# A nanobody against a bacterial nucleotide pyrophosphohydrolase

The target is a bacterial nucleotide pyrophosphohydrolase, possibly one domain of it. The site is a largely helical, acidic surface with some hydrophobic residues and neighbouring loops.

Target sequence: MKGIYNGKDYFELEALVESWSEDRGILDKATPMAQALKTLEETTELCVAVNSEDRIEIIDSIGDILVTLIIQCQLQDLKIEQCLESAYKVIAKRKGKMINGQFVKEESLPEGMVAGDDIPDDYRMD

Starting nanobody: DVQLQESGGGLVQAGGSLRLSCAASGSGFKFNNAGWWRQAPGKEREFVARIRSRGRIDLADSVKGRFTISIDSAENTLALQMNRLKPEDTAVYYCFAARPESYWGQGTQVTVSS

Predicted starting complex, target first:
């Protein structure tokens, strides 16, 4: 965890969300596609919150996205850390450049641009 | 007001076995998404074993093939069967459950002598 947050750690919160989803019957009734569409909805809400610079809504939207991803992992019989590790193995060696506020991987750069070896700090969580 | 209490710890020789049990005080509590963590002297607490939703089991690599985790629904207890114990398994073992709050037990000492 970053900053001054002193609440429950991530693994405790993940377990609570998993228990909550099971108690609600989500695992027996939801579909993977419906849950993926929920993630898209929550991501859209994050975009709105970022545009309005509403810190409370940003926190809520990021949390809601995480909840939808935890539930998707339950539906898919995956561990969320397995998914994250798979992605990290790729990005740990990825080269690229920041363009217009987004990290653009090397194979997507305009011809003639050169990437560095490291992921920029401004791309990572503070 | 749920409280978790571990039992079954103790001293055992290397190669031996122990069975840890975790019981809950409080009416209406049923074990679900629950597990075991351990902490050796001078080290950080580490994951050992967990039963997740739909009964999916996660085990730390260091205990795979030696430890088995289960829930006894009739007795409403969480168990950890530890076989082929090694000195490096020496630690305080903590029971954890996440429903509807996160709960931790007080811990039980397991000591494996060489």
């Amino acid at each position: 965890m970053k900053g001054i947050y002193n609440g429950k750690d991530y693994f405790e919160l993940e377990a609570l969300v998993e228990s909550w989803s099971e108690d609600r019957g989500i695992l027996d009734k939801a579909t993977p596609m419906a849950q993926a569409l929920k993630t898209l909805e929550e991501t859209t809400e994050l975009c709105v919150a970022v545009n309005s610079e509403d810190r409370i809504e940003i926190i809520d939207s990021i949390g809601d996205i995480l909840v939808t991803l935890i539930i998707q992992c339950q539906l898919q019989d995956l561990k969320i850390e397995q998914c994250l590790e798979s992605a990290y193995k790729v990005i740990a060696k990825r080269k690229g450049k920041m363009i217009n506020g987004q990290f653009v991987k090397e194979e997507s750069l305009p011809e003639g641009m050169v990437a560095g070896d490291d992921i920029p700090d401004d791309y990572r969580m503070d | 007001d749920v409280q978790l209490q571990e039992s079954g710890g103790g001293l055992v020789q290397a190669g031996g076995s122990l069975r840890l049990s975790c019981a809950a005080s409080g009416s209406g509590f049923k074990f679900n998404n629950a597990g075991w963590w351990r902490q050796a002297p001078g080290k950080e607490r580490e994951f050992v074993a967990r039963i997740r939703s739909r009964g999916r089991i996660d085990l730390a690599d260091s205990v795979k093939g030696r430890f088995t985790i289960s829930i006894d629904s009739a007795e409403n207890t969480l168990a950890l069967q530890m076989n082929r114990l090694k000195p490096e398994d020496t630690a305080v073992y903590y029971c954890f459950a996440a429903r509807p709050e996160s709960y931790w037990g007080q811990g039980t000492q397991v000591t494996v002598s060489s």

All structures and binding changes here are computed, not measured. Numbering runs sequentially along each chain, without an antibody scheme. Replacements are always in the nanobody, and each trial is compared with the template, the best design so far.

## CDR3 and CDR1 along the helix

For binding, is S102V an upgrade or a downgrade?

Prediction: An upgrade, and it enters the template. In CDR3, serine packs against and hydrogen-bonds to target E12. Valine gives up that bond but packs against K8, E12 and L16, suggesting that this spot suits a small hydrophobic group.

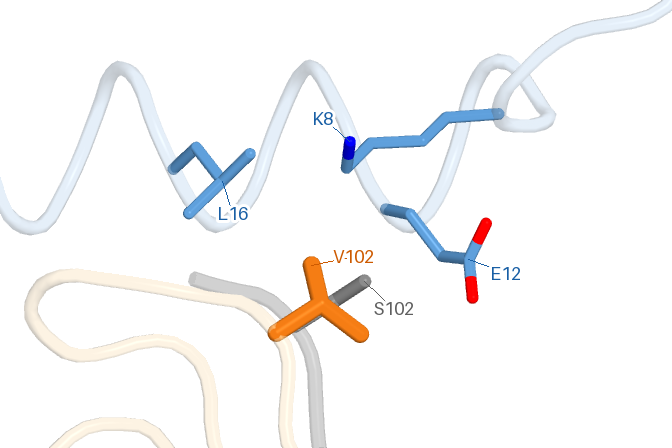
S102V beside target K8, E12 and L16, with the old side chain gray, the new one orange and target residues blue. Only one of the repeated predictions is pictured each time, with dashes for its possible hydrogen bonds; some don't hold up in repeat predictions, and the text doesn't count them.

If N33Y/V102Q were the only difference from the template, would binding remain the same?

Prediction: No, it would fall sharply, with no reliable pose. N33 in CDR1 hydrogen-bonds to target S19 and the A15 backbone, where tyrosine may be too bulky. Glutamine also makes position 102 polar, so either could be responsible.

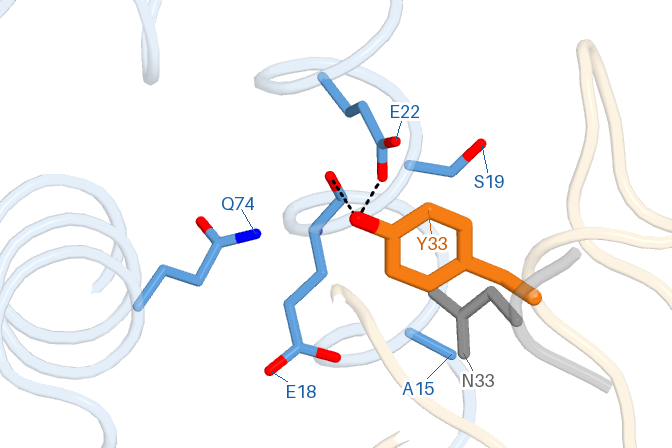
N33Y with target A15, E18, S19, E22 and Q74.

## CDR2 and its neighbours at the charged surface

What is the call on R52Y/D58E: keep, cut or indifferent?

Prediction: Cut; binding worsens. Tyrosine trades R52's salt bridges to target E14 and E18 for packing on E18 and E22, and the binder's R56 loses target D77. Glutamate preserves position 58's bridge to target K79, making the lost positive charge the likelier cause.

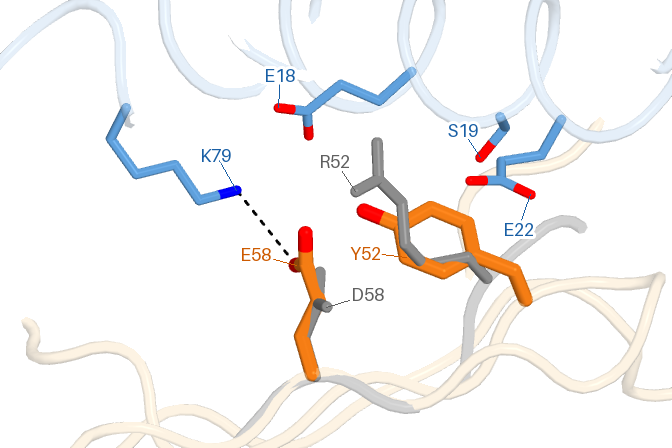
R52Y/D58E with target E18, S19, E22 and K79, the old binder laid onto the new pose.

Does N33M/S53K improve recognition of the target?

Prediction: No, recognition is far worse, and the binder cannot be placed with confidence. N33's hydrogen-bonding amide is gone, as is S53, which rests on target E22 and bonds to Q74. Longer side chains may not fit these close contacts.

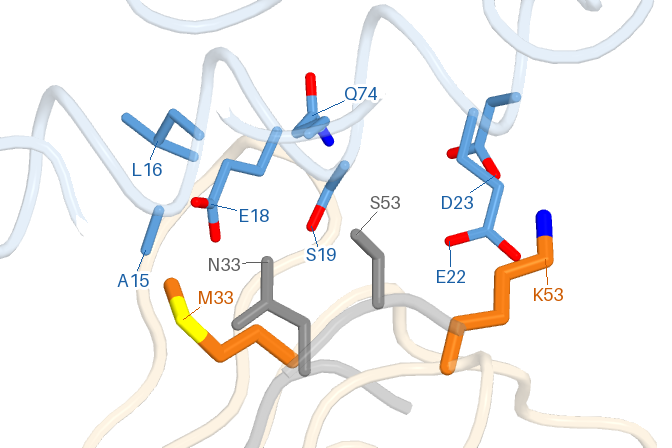
N33M/S53K laid onto the earlier pose, with target A15, L16, E18, S19, E22, D23 and Q74.

Would R52L/R54S bind less well than the template?

Prediction: Yes, much less well, with no dependable pose. R52 bridges target E14 and E18, while R54 packs on L27 and bonds to its backbone. Removing both arginines probably weakens attraction to this acidic surface.

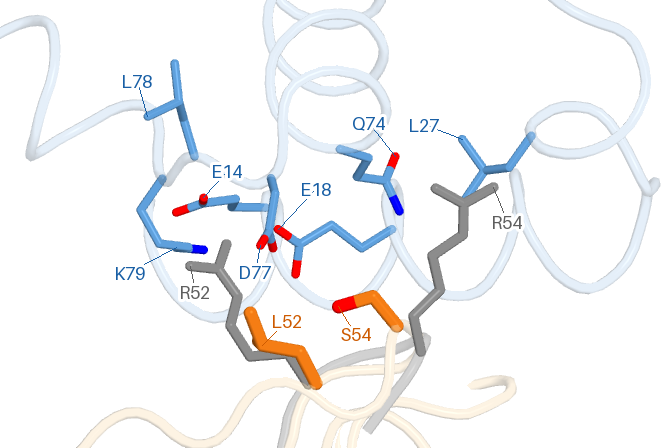
R52L/R54S with target E14, E18, L27, Q74, D77, L78 and K79.

Is N32F/D58A an upgrade or a downgrade?

Prediction: A large downgrade that leaves the pose uncertain. N32 in CDR1 only grazes target E22, whereas D58 pairs with K79. The missing charge or the bulky new ring could explain it.

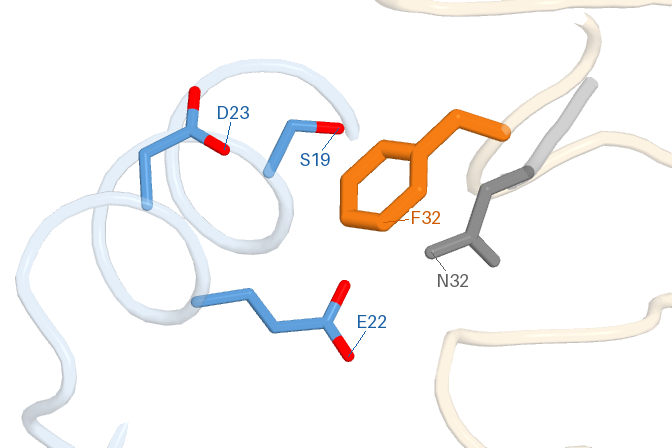
N32F with target S19, E22 and D23.

With N32H/R99G, would binding stay the same?

Prediction: Yes, about the same, and the template stands. Histidine merely brushes target E22 and D23. Glycine removes R99's salt bridge from CDR3 to target D23, so that bridge appears dispensable, at least in this pairing.

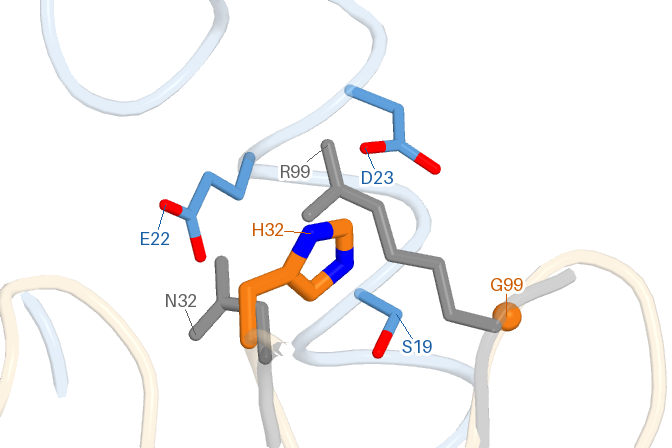
N32H/R99G with target S19, E22 and D23.

Keep, cut or indifferent on R50S/R52Y?

Prediction: Cut; binding worsens greatly and no credible pose emerges. R50 packs on target F11 and shares E18 with R52. The earlier R52Y variant still finds a pose with R50 present, hinting that R50 partly covers for its neighbour.

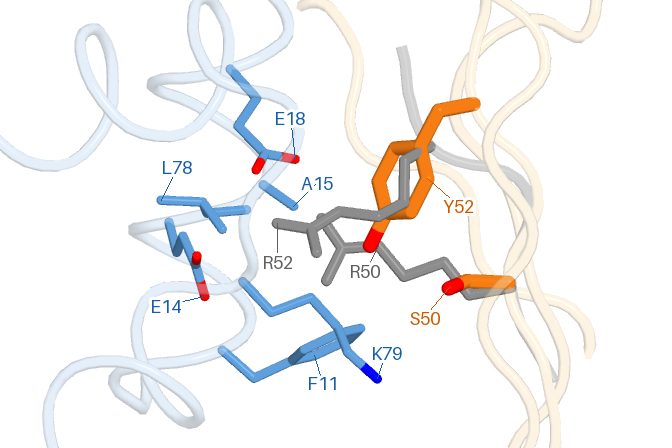
R50S/R52Y laid onto the earlier pose, with target F11, E14, A15, E18, L78 and K79.

Does S53T/P100Y confer improved recognition?

Prediction: Yes, and both join the template. Threonine keeps serine's contacts with target Q74 and E22 and adds packing on E18, plausibly through its extra methyl. Y100 in CDR3 only skims target L16 and D23. The binder's R50 also switches from E18 to E14, and neither replacement can be credited alone.

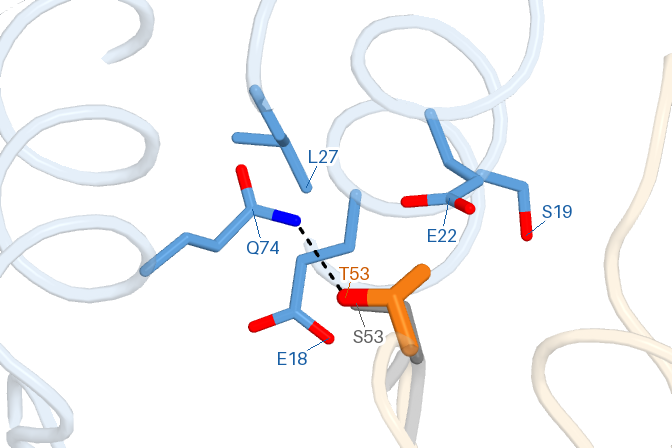
S53T with target E18, S19, E22, L27 and Q74.

Would N32E/D58L bind less well than the template?

Prediction: Yes, far less well, without a trustworthy pose. N32 now packs on target S19, and glutamate there would bring negative charge near E22 and D23. Leucine removes D58's proximity to the like-charged target E81, but also its bridge to K79.

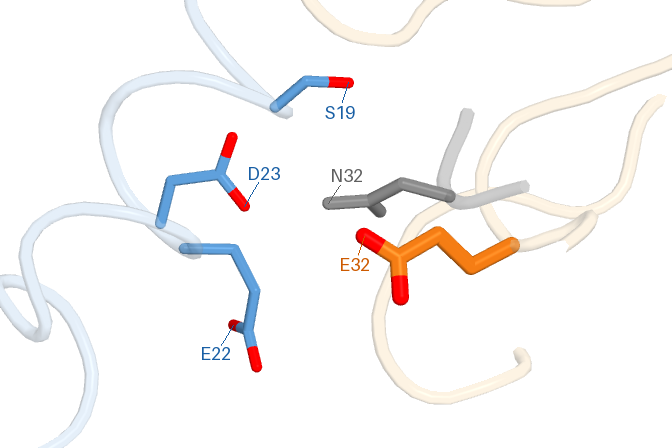
N32E with target S19, E22 and D23.

Is R54T an upgrade or a downgrade?

Prediction: A downgrade. Arginine packs on target L27 and forms a salt bridge with D28, while threonine hardly reaches L27 or Q74. This lone replacement suggests that the position needs length, positive charge or both.

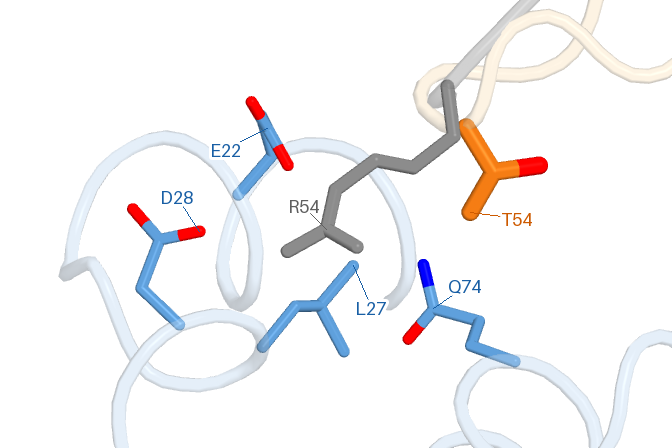
R54T with target E22, L27, D28 and Q74.

## The loops around the central helix

If Y100G/E101D were the only difference, would binding remain the same?

Prediction: Yes, roughly, so neither is carried forward. Y100 has little contact to lose. In CDR3, D101 forms a salt bridge with target K8, which E101 only grazes in this template, but the binder's N32 loses its packing on S19.

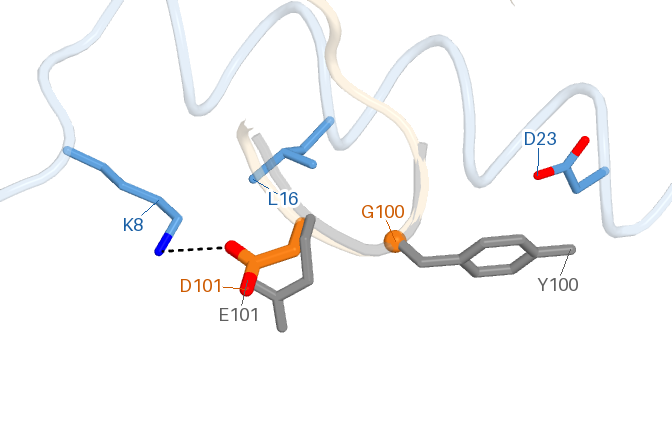
Y100G/E101D with target K8, L16 and D23.

What is the call on N33D/R52F?

Prediction: Cut; binding worsens and the pose shifts. Position 33 exchanges packing on target A15 and a hydrogen bond to E18 for a bond to S19. Phenylalanine lies against E18 and E22 but cannot form R52's salt bridges. Both make the binder more negative, probably a poor match here.

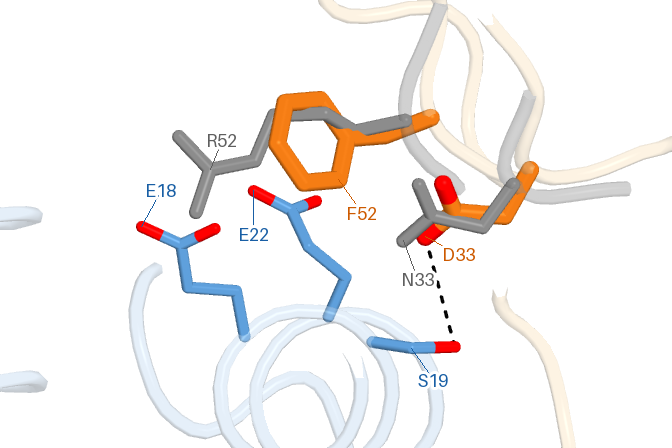
N33D/R52F with target E18, S19 and E22, the old binder laid onto the new pose.

Does N32L/E101D improve recognition?

Prediction: Yes, and both enter the template. Leucine extends position 32's packing from target S19 to E22, and D101 again pairs with K8, although the binder's R50 loses its bridge to E14. Since E101D brings no net gain alongside Y100G, leucine may be the main contributor, but it is never tried alone.

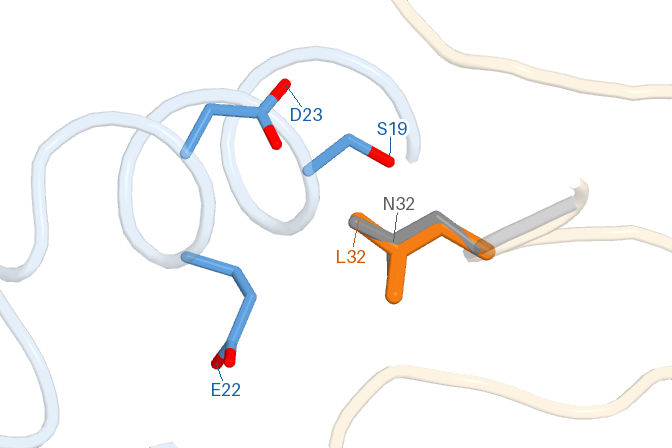
N32L with target S19, E22 and D23.

## CDR3 packing and the CDR2 arginines

Would A98V bind less well than the template?

Prediction: Yes, far less well. Like alanine, valine packs on target A15 and L16 and hydrogen-bonds to S19 through its backbone, so local contacts do not explain the drop. Elsewhere, the binder's R56 loses its bridge to D77 and W104 its bond to E12. Extra bulk may unsettle the wider fit.

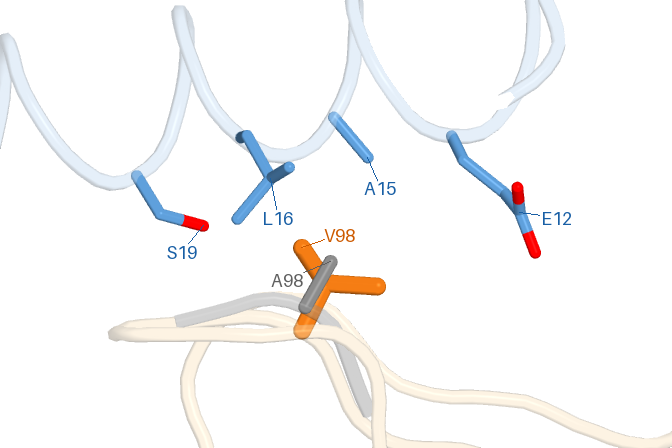
A98V with target E12, A15, L16 and S19.

Is R56D/V102L an upgrade or a downgrade?

Prediction: A downgrade. R56 in CDR2 bridges target E18 and D77 and bonds to the L78 backbone, whereas aspartate just brushes K79. Leucine keeps valine's packing on target K8 and E12 but misses L16, and the binder's W104 loses its bond to E12. Both replacements plausibly contribute.

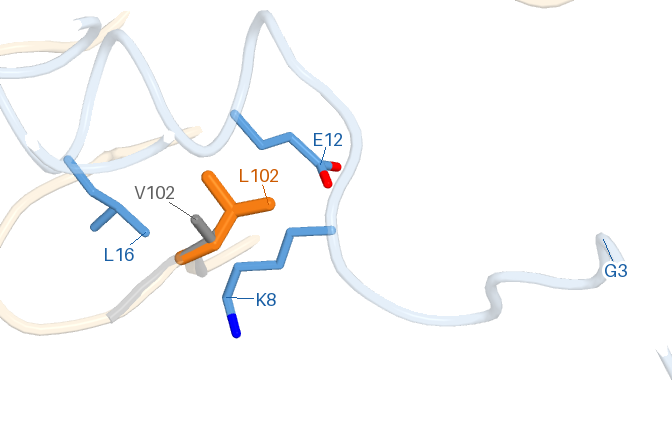
V102L with target G3, K8, E12 and L16.

With R52K/A98M, would binding stay the same?

Prediction: No, it would decrease. Lysine keeps the bridge to target E18 but not E14, perhaps lacking the reach of arginine's broad charged group. Methionine packs on target F11, E12 and A15, leaving L16, while the binder's R54 loses its bridges to E22 and D28.

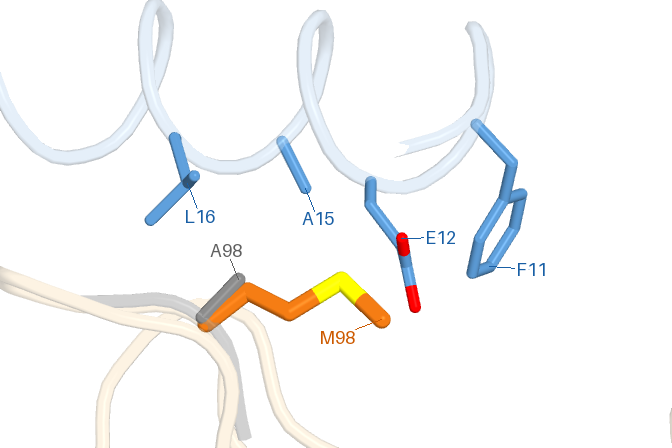
A98M with target F11, E12, A15 and L16.

## The whole interface

The best design carries N32L/S53T/P100Y/E101D/S102V. It is predicted to bind far better than the starting nanobody, with moderate confidence in the modelled interface.

Final nanobody: DVQLQESGGGLVQAGGSLRLSCAASGSGFKFLNAGWWRQAPGKEREFVARIRTRGRIDLADSVKGRFTISIDSAENTLALQMNRLKPEDTAVYYCFAARYDVYWGQGTQVTVSS

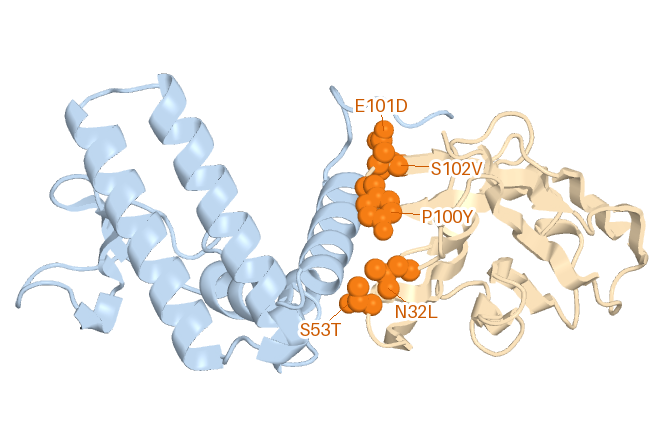
The final complex, with the target pale blue, the binder pale orange and side chains that differ from the start as orange spheres.

The predictions favor CDR2 arginines facing the target's acids: R52 at E14 and E18, R54 at E22 and D28, and R56 at E18 and D77. They also favor keeping the binder's N33 for hydrogen bonding and D58 opposite target K79. Of these positions, only 54 is tested alone.

Along the helix, the predictions favor snug packing, with a small alanine at 98 against target A15 and L16, and valine at 102 against K8, E12 and L16. The binder's W37, F47, R50 and F96 cover target F11. With less certainty, the predictions favor leucine at 32, threonine at 53 and aspartate at 101, while positions 99 and 100 appear tolerant.

The changes to avoid, on these predictions, are enlarging position 98, replacing the CDR2 arginines, removing the charge at 58, and putting bulk at 33 or acids at 32 and 33.